Researcher: How does a small protein grip a surface that mixes greasy side chains with histidines and charges, mostly on loops? The target is a bacterial HIT domain-containing protein: MGGWVSAPGGAIYEDDRVYAGHAGIPEGQSTAYLGTLMVEPRRHVPGLADLTDAEAQAIGLLFARLSRALTNSERAEHVYLFVLGHAVPHLHLWLVPRYPGTPREYWGLRVDEWPDAPRGDEQEIAALCARIRQHLKEDTDVSSQ

The starting minibinder is: GEEELYREALSIAEEIERELKAIDPSLELEEPDIVRTEEYSFFFYHARAGGKRFTLRIFVTPEKVRAGAEGAPESFINFLKAKLKKVRARR

Predicted structure:
Amino acid sequence: MGGWVSAPGGAIYEDDRVYAGHAGIPEGQSTAYLGTLMVEPRRHVPGLADLTDAEAQAIGLLFARLSRALTNSERAEHVYLFVLGHAVPHLHLWLVPRYPGTPREYWGLRVDEWPDAPRGDEQEIAALCARIRQHLKEDTDVSSQ
Amino acid sequence: GEEELYREALSIAEEIERELKAIDPSLELEEPDIVRTEEYSFFFYHARAGGKRFTLRIFVTPEKVRAGAEGAPESFINFLKAKLKKVRARR
Repeated sequence: MGGWVSAPGGAIYEDDRVYAGHAGIPEGQSTAYLGTLMVEPRRHVPGLADLTDAEAQAIGLLFARLSRALTNSERAEHVYLFVLGHAVPHLHLWLVPRYPGTPREYWGLRVDEWPDAPRGDEQEIAALCARIRQHLKEDTDVSSQ
Repeated sequence: GEEELYREALSIAEEIERELKAIDPSLELEEPDIVRTEEYSFFFYHARAGGKRFTLRIFVTPEKVRAGAEGAPESFINFLKAKLKKVRARR
């Protein structure tokens, strides 16, 4: 994963605690696996154990909202949450959709290795990000209903 | 080793800072959080320029250079995209 600078399609969500956006296109490629979202604290936080309670609450609520958006807007059948954390010493959390028709051999960490996986260029990523942002605006918080 | 990688990474980070300041002299970088090992050097800055607050992150291994500038002015983002292609080609 070389030289990406910022999330293609811009912020899906941001506030003073957290940022969420779409993963960049991998180096040497022209597309990315659609719907691969990253969530990061804005403070330099090396790992999960370093989150404040307030940060953890904000991130947890955001996971649920983003998962609903991937499910309802982008038709994911399942959403994976990964924290790998060893590539860069700053916490980033991945929400990765599994779409209908994904062969079982590609489930989990391998969904983006499926040759027929839905992939998009920067324009397609930006369009997805716009749909997710719209879903977040319209989504009703379960706890506030 | 770690010291040689850190010196290379510091040189890259200082070059990036100079180049961004040339684009927008209002750039202010706070002292970075630095994490350095034999495998990588990582610099995390809280920054501001043109009335925007953002983060700048620079990650260097012997094989690659990555940077992230979420929330930065568009001119900085465009510059970093172009620069990292050139740095990548030289490695």

Modeller: Nothing here is measured in a lab; both the structures and the effects of substitutions are computed predictions. Each step alters the binder and is compared with the parent sequence, meaning the best design so far.

Researcher: True or false: F42V, in strand 2, is predicted to favor binding.

Modeller: False; it is predicted to disfavor binding strongly. F42 lies against target H44, V88, P89 and H90, and the variant has no reliable docked position. Valine is probably too short to cover that patch.

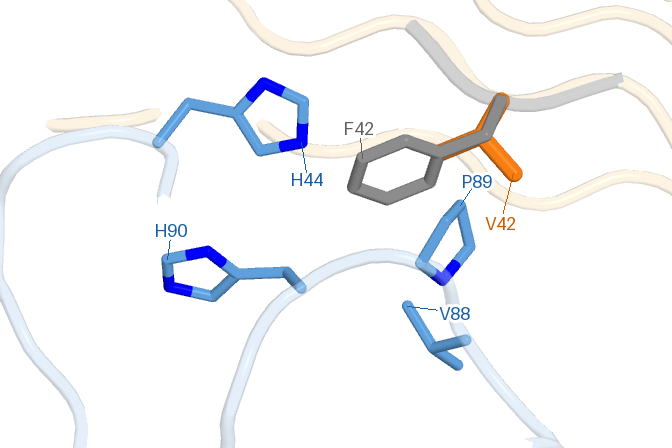
F42V overlaid on the parent pose, with the old side chain gray, the new one orange and target H44, V88, P89 and H90 blue. Dashes in these pictures mark polar contacts in a single prediction; the text follows the consensus of the predictions, so the two can differ.

Researcher: With A69S, L84E and R88A, does the binder become less sticky?

Modeller: Yes, less sticky in the prediction, with no dependable pose. In the parent sequence, loop residue A69 hydrogen-bonds backbone to backbone with target V5. From helix 2, L84 grazes that valine and R88 forms a salt bridge with target E27. No single substitution can be blamed.

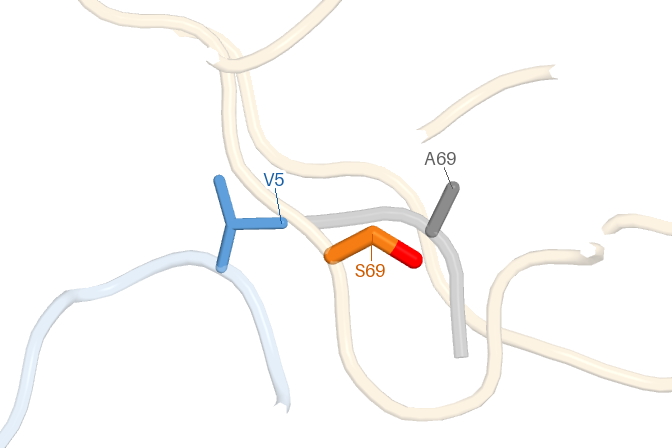
A69S beside target V5.

Researcher: If R88M were built, would it beat the parent sequence?

Modeller: Probably not; they are predicted to be about even. Methionine gives up the salt bridge to target E27 and finds no lasting partner, so that charge pair seems dispensable.

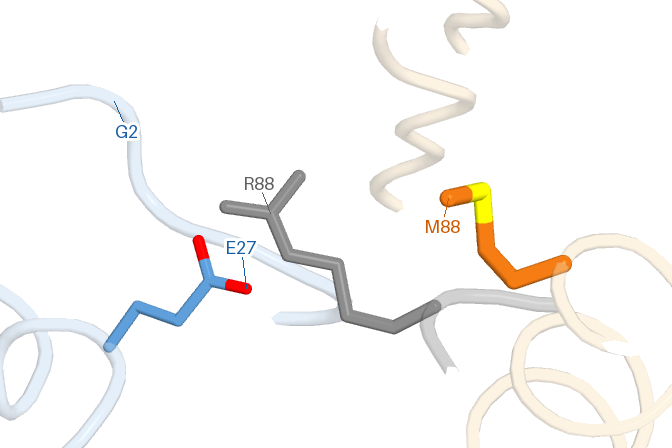
R88M with target G2 and E27.

Researcher: True or false: K64M, in strand 4, is expected to help binding.

Modeller: False; predicted binding falls sharply, and the binder cannot be placed with confidence. K64 has no persistent contact with the target, so the contacts do not explain this.

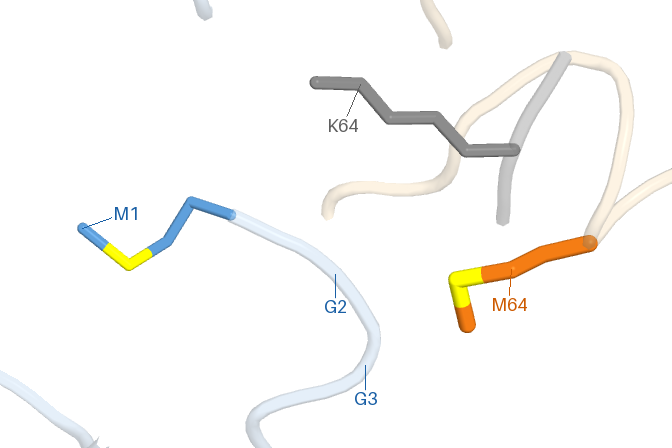
K64M overlaid on the parent pose, with target M1, G2 and G3.

Researcher: Does V35H, in strand 1, make the binder less sticky?

Modeller: No, about equally sticky as modelled. Histidine keeps valine's contact with target P89 and adds target H44, while binder F59 loses its hold on that proline. The gain and loss may cancel.

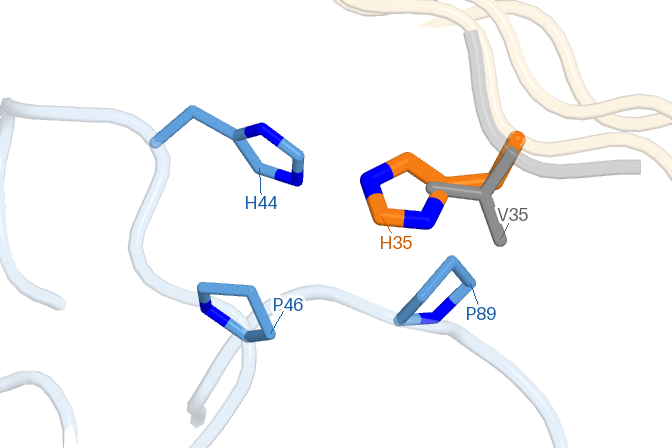
V35H with target H44, P46 and P89.

Researcher: Would a binder with A67E outdo the parent sequence?

Modeller: Probably not; it is predicted to fall far short. Loop residue A67 only brushes target W4 and V5, and glutamate leaves no convincing complex. A charge may be costly beside those hydrophobic residues.

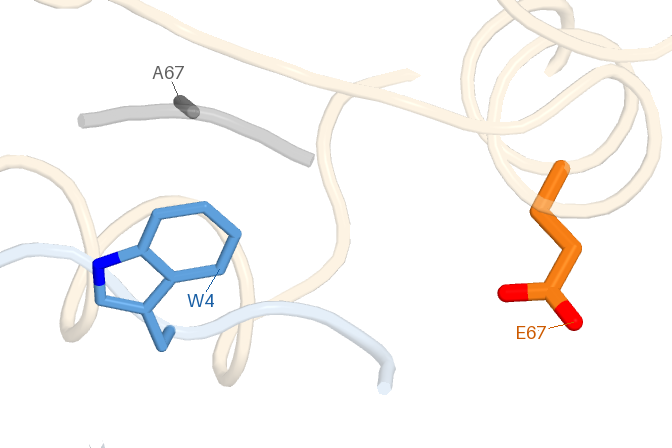
A67E overlaid on the parent pose, with target W4.

Researcher: True or false: L84D favors binding in the prediction.

Modeller: False; predicted binding is much weaker, with no settled pose. L84 makes only glancing contact with target V5. Aspartate is charged and a poor helix former, so it may disturb helix 2 itself.

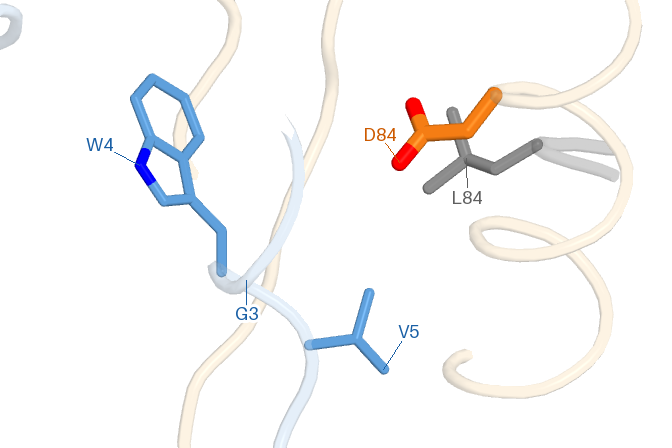
L84D with target G3, W4 and V5.

Researcher: Do D33W, G68F and K81W together reduce stickiness?

Modeller: Yes, the predicted loss is large. D33 hydrogen-bonds to target H44, G68 skims target W4 and V5, and K81 rests on that valine. The variant has no trustworthy placement. Three bulky rings may crowd the interface, but their effects cannot be separated.

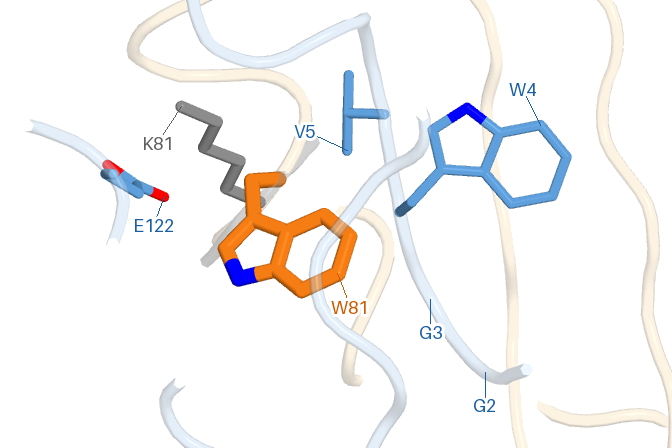
K81W overlaid on the parent pose, with target W4, V5 and E122.

Researcher: Assuming F42L, F59Y and A69W were built together, would they beat the parent sequence?

Modeller: Probably not; they are expected to fall far short. F42 and strand 3's F59 both cover target V88 and P89, while A69 pairs with the backbone of target V5. No clear pose emerges, perhaps because both patches are altered at once.

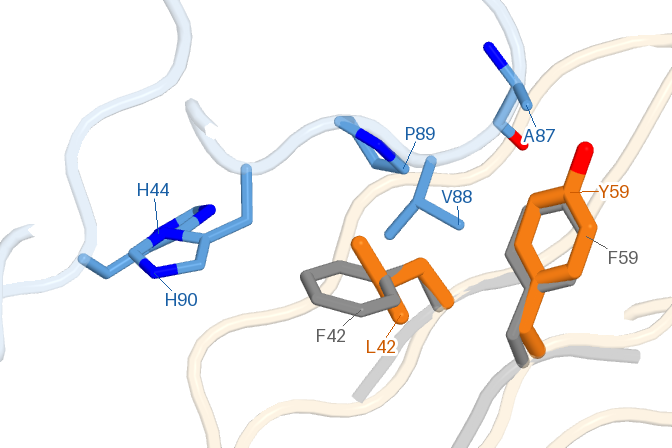
F42L and F59Y overlaid on the parent pose, with target H44, A87, V88, P89 and H90.

Researcher: True or false: combining F42V, A67L and R88H should favor binding.

Modeller: False; computed binding drops steeply, and the docking is uncertain. Removing F42's ring from target H44, V88, P89 and H90 is already damaging alone, so this says little about the other two.

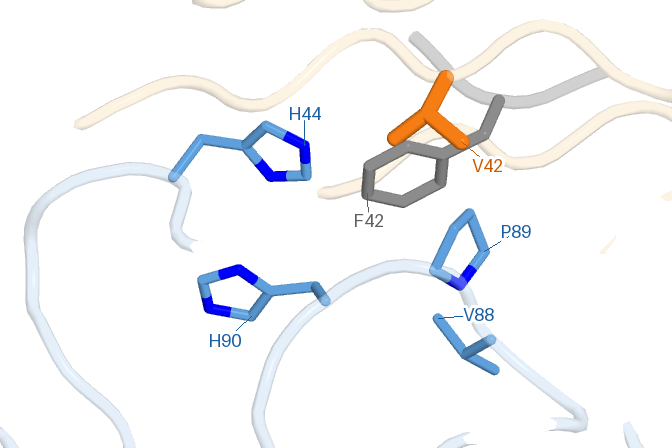
F42V with target H44, V88, P89 and H90.

Researcher: With A67M, does the binder become less sticky?

Modeller: No, it is predicted to become stickier, and A67M joins the parent sequence. Alanine's light touch gives way to backbone hydrogen bonds with target G3 and V5. Binder R66 also gains target G3, while binder L80 leaves target V5. Since the new bonds join main chains, methionine may help by seating this segment better.

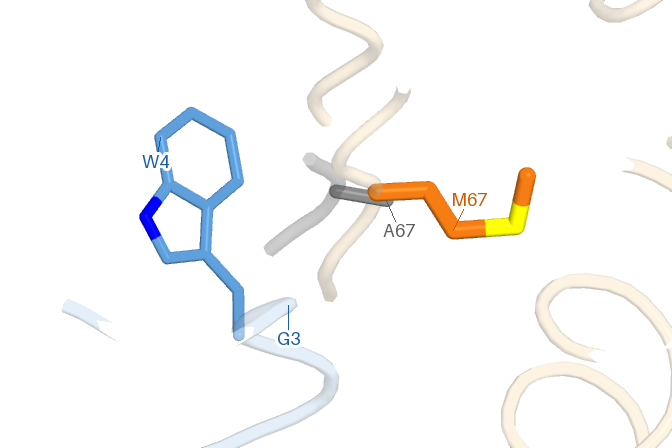
A67M with target G3 and W4.

Researcher: Would R57Q, in strand 3, beat this new parent sequence?

Modeller: Most likely, yes; predicted binding improves, and it is kept. The salt bridge to target E40 becomes a hydrogen bond, and glutamine nestles against target W4 and H90. Binder F59 and R66 lose their packing against that tryptophan, while binder E70 gains a hydrogen bond to it but sits near the like charge of target E40. A shorter, neutral side chain may fit better among the rings.

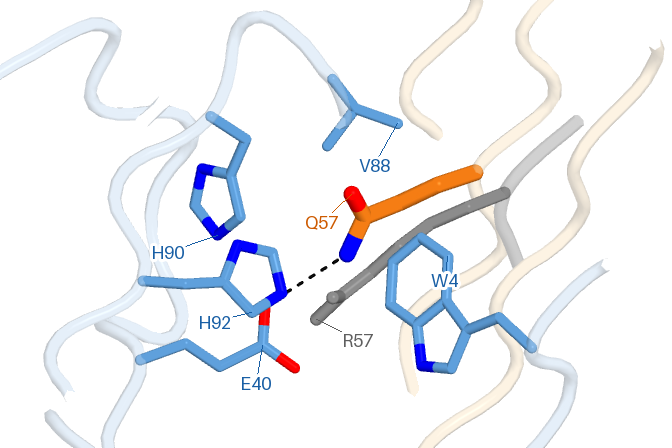
R57Q with target W4, E40 and H90.

Researcher: True or false: the loop substitution E70S is predicted to favor binding.

Modeller: False; predicted binding is essentially unaffected, so E70 stays. Serine replaces the like-charge approach to target E40 with a hydrogen bond and keeps target Y19, but gives up target W4, S6 and M38. The trade appears even.

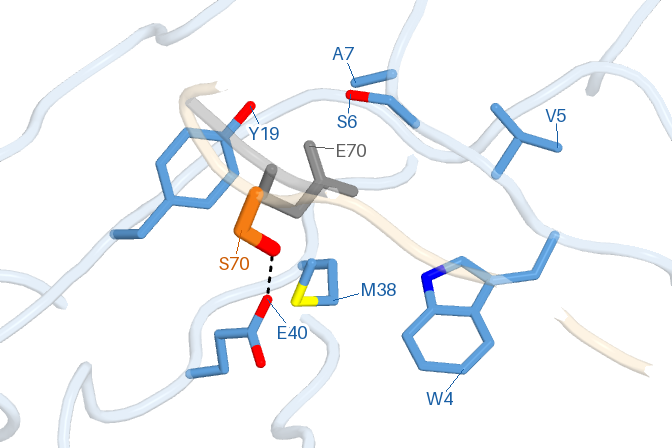
E70S with target W4, S6, Y19, M38 and E40.

Researcher: Is the binder less sticky with E70D, L80Y and R88P?

Modeller: Yes, less sticky as modelled. Aspartate keeps its charge near target E40 yet loses the hydrogen bonds to target W4 and S6. Tyrosine settles against target V5 as binder K81 leaves it. Proline loses the salt bridge to target E27 and may distort helix 2. Any of these could contribute.

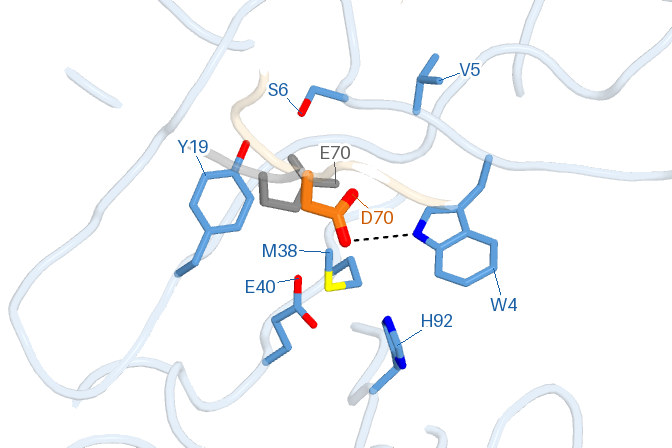
E70D with target W4, S6, Y19 and E40.

Researcher: If built, would F42Y with K81M and R88K surpass the parent sequence?

Modeller: Probably not; it is predicted to fall short. Tyrosine keeps target H44, V88 and P89 but loses H90. Methionine preserves the contact with target V5, and lysine fails to pair with target E27. The lost histidine contact is a plausible cause, though not isolated.

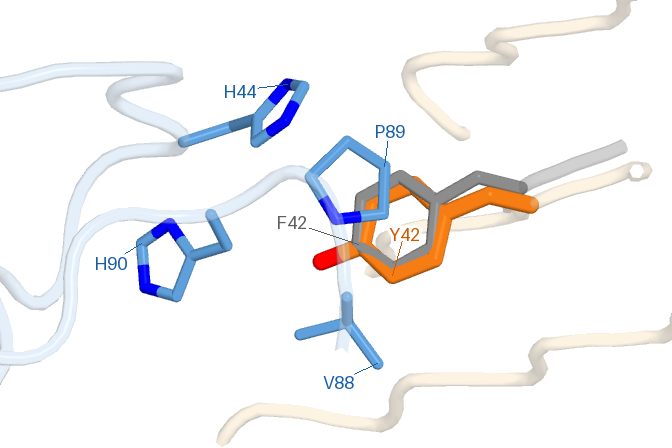
F42Y with target H44, V88, P89 and H90.

Researcher: True or false: H46S, T55M and E70S together are expected to favor binding.

Modeller: True; predicted binding improves, and all three carry forward. In strand 3, T55 only grazes target R42, whereas methionine spreads across target Y19, E40 and R42. S46 remains marginal beside that arginine, and S70 again hydrogen-bonds to target E40. The extra packing may explain the gain, since E70S alone is neutral, but T55M is never tested separately.

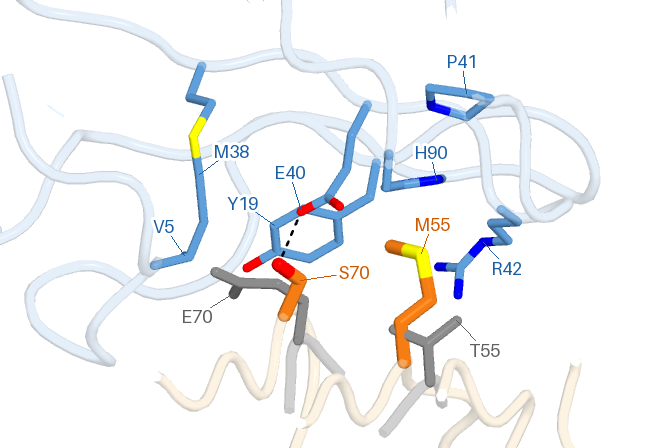
E70S and T55M with target Y19, E40 and R42.

Researcher: Does V35E cost the binder any stickiness?

Modeller: No, it is computed to be about as sticky, and V35 stays. Valine now just brushes target H44; glutamate hydrogen-bonds to it and touches target P89. The cost of drawing a charge out of water may offset those contacts.

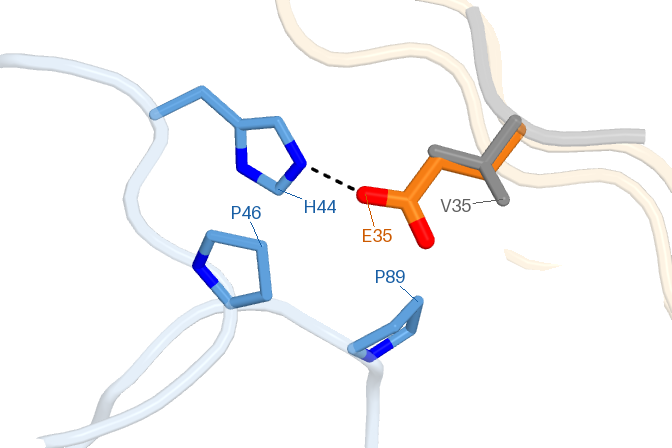
V35E with target H44, P46 and P89.

Researcher: Would a variant with Q57L, A69S and R88M beat the parent sequence?

Modeller: Probably not; its predicted binding is weaker. Leucine still meets target W4 and H90 but cannot hydrogen-bond to target E40. Position 69 stays in light contact, and the salt bridge to target E27 goes. R88M alone is neutral in the starting design, so suspicion falls on the other two.

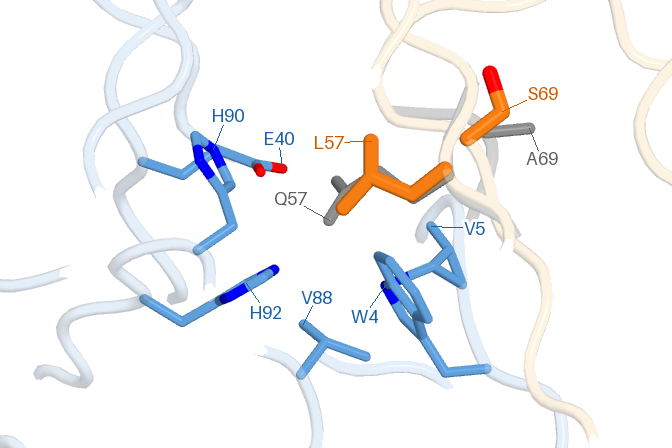
Q57L and A69S with target W4, V5, E40 and H90.

Researcher: True or false: I77V, in helix 2, favors modelled binding.

Modeller: False; predicted binding is about unchanged, and I77 stays. Isoleucine hardly reaches target V5, while valine sits against target V5 and S6, with no evident benefit.

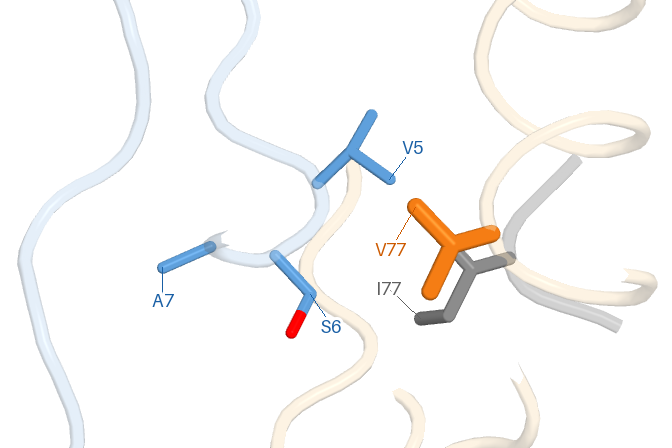
I77V with target V5, S6 and A7.

Researcher: Which design comes out best?

Modeller: The one carrying H46S, T55M, R57Q, A67M and E70S, which has a confidently modelled interface and is predicted to bind far better than the start: GEEELYREALSIAEEIERELKAIDPSLELEEPDIVRTEEYSFFFYSARAGGKRFMLQIFVTPEKVRMGASGAPESFINFLKAKLKKVRARR

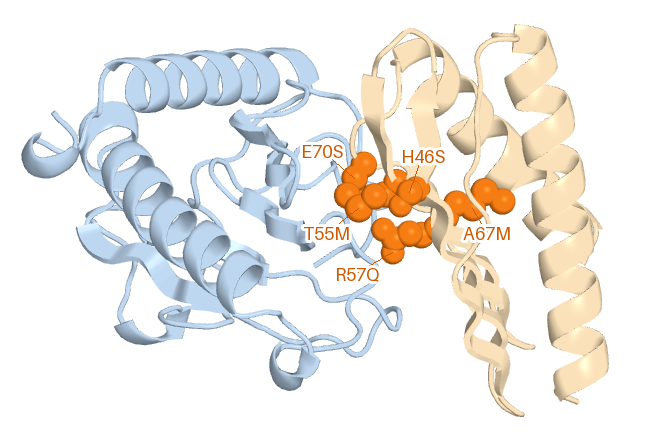
The final complex, with the target pale blue, the binder pale orange and the substituted side chains as orange spheres.

Researcher: What does this target want from a binder?

Modeller: The predictions favor an aromatic face, binder Y40, F42, F44 and F59, over target H44, V88, P89 and H90, with phenylalanine kept at 42. They favor methionine at binder position 67, beside the target's N-terminal segment, and glutamine at 57, which both packs and hydrogen-bonds to target E40. Methionine at 55 and serine at 70, near target Y19 and E40, are favored as a set with serine at 46.

Binder positions 35 and 77 tolerate the substitutions tried, and R88's salt bridge looks optional. The predictions argue against shrinking F42, replacing K64 with methionine, or placing acidic side chains at 67 or 84, near the target's hydrophobic V5.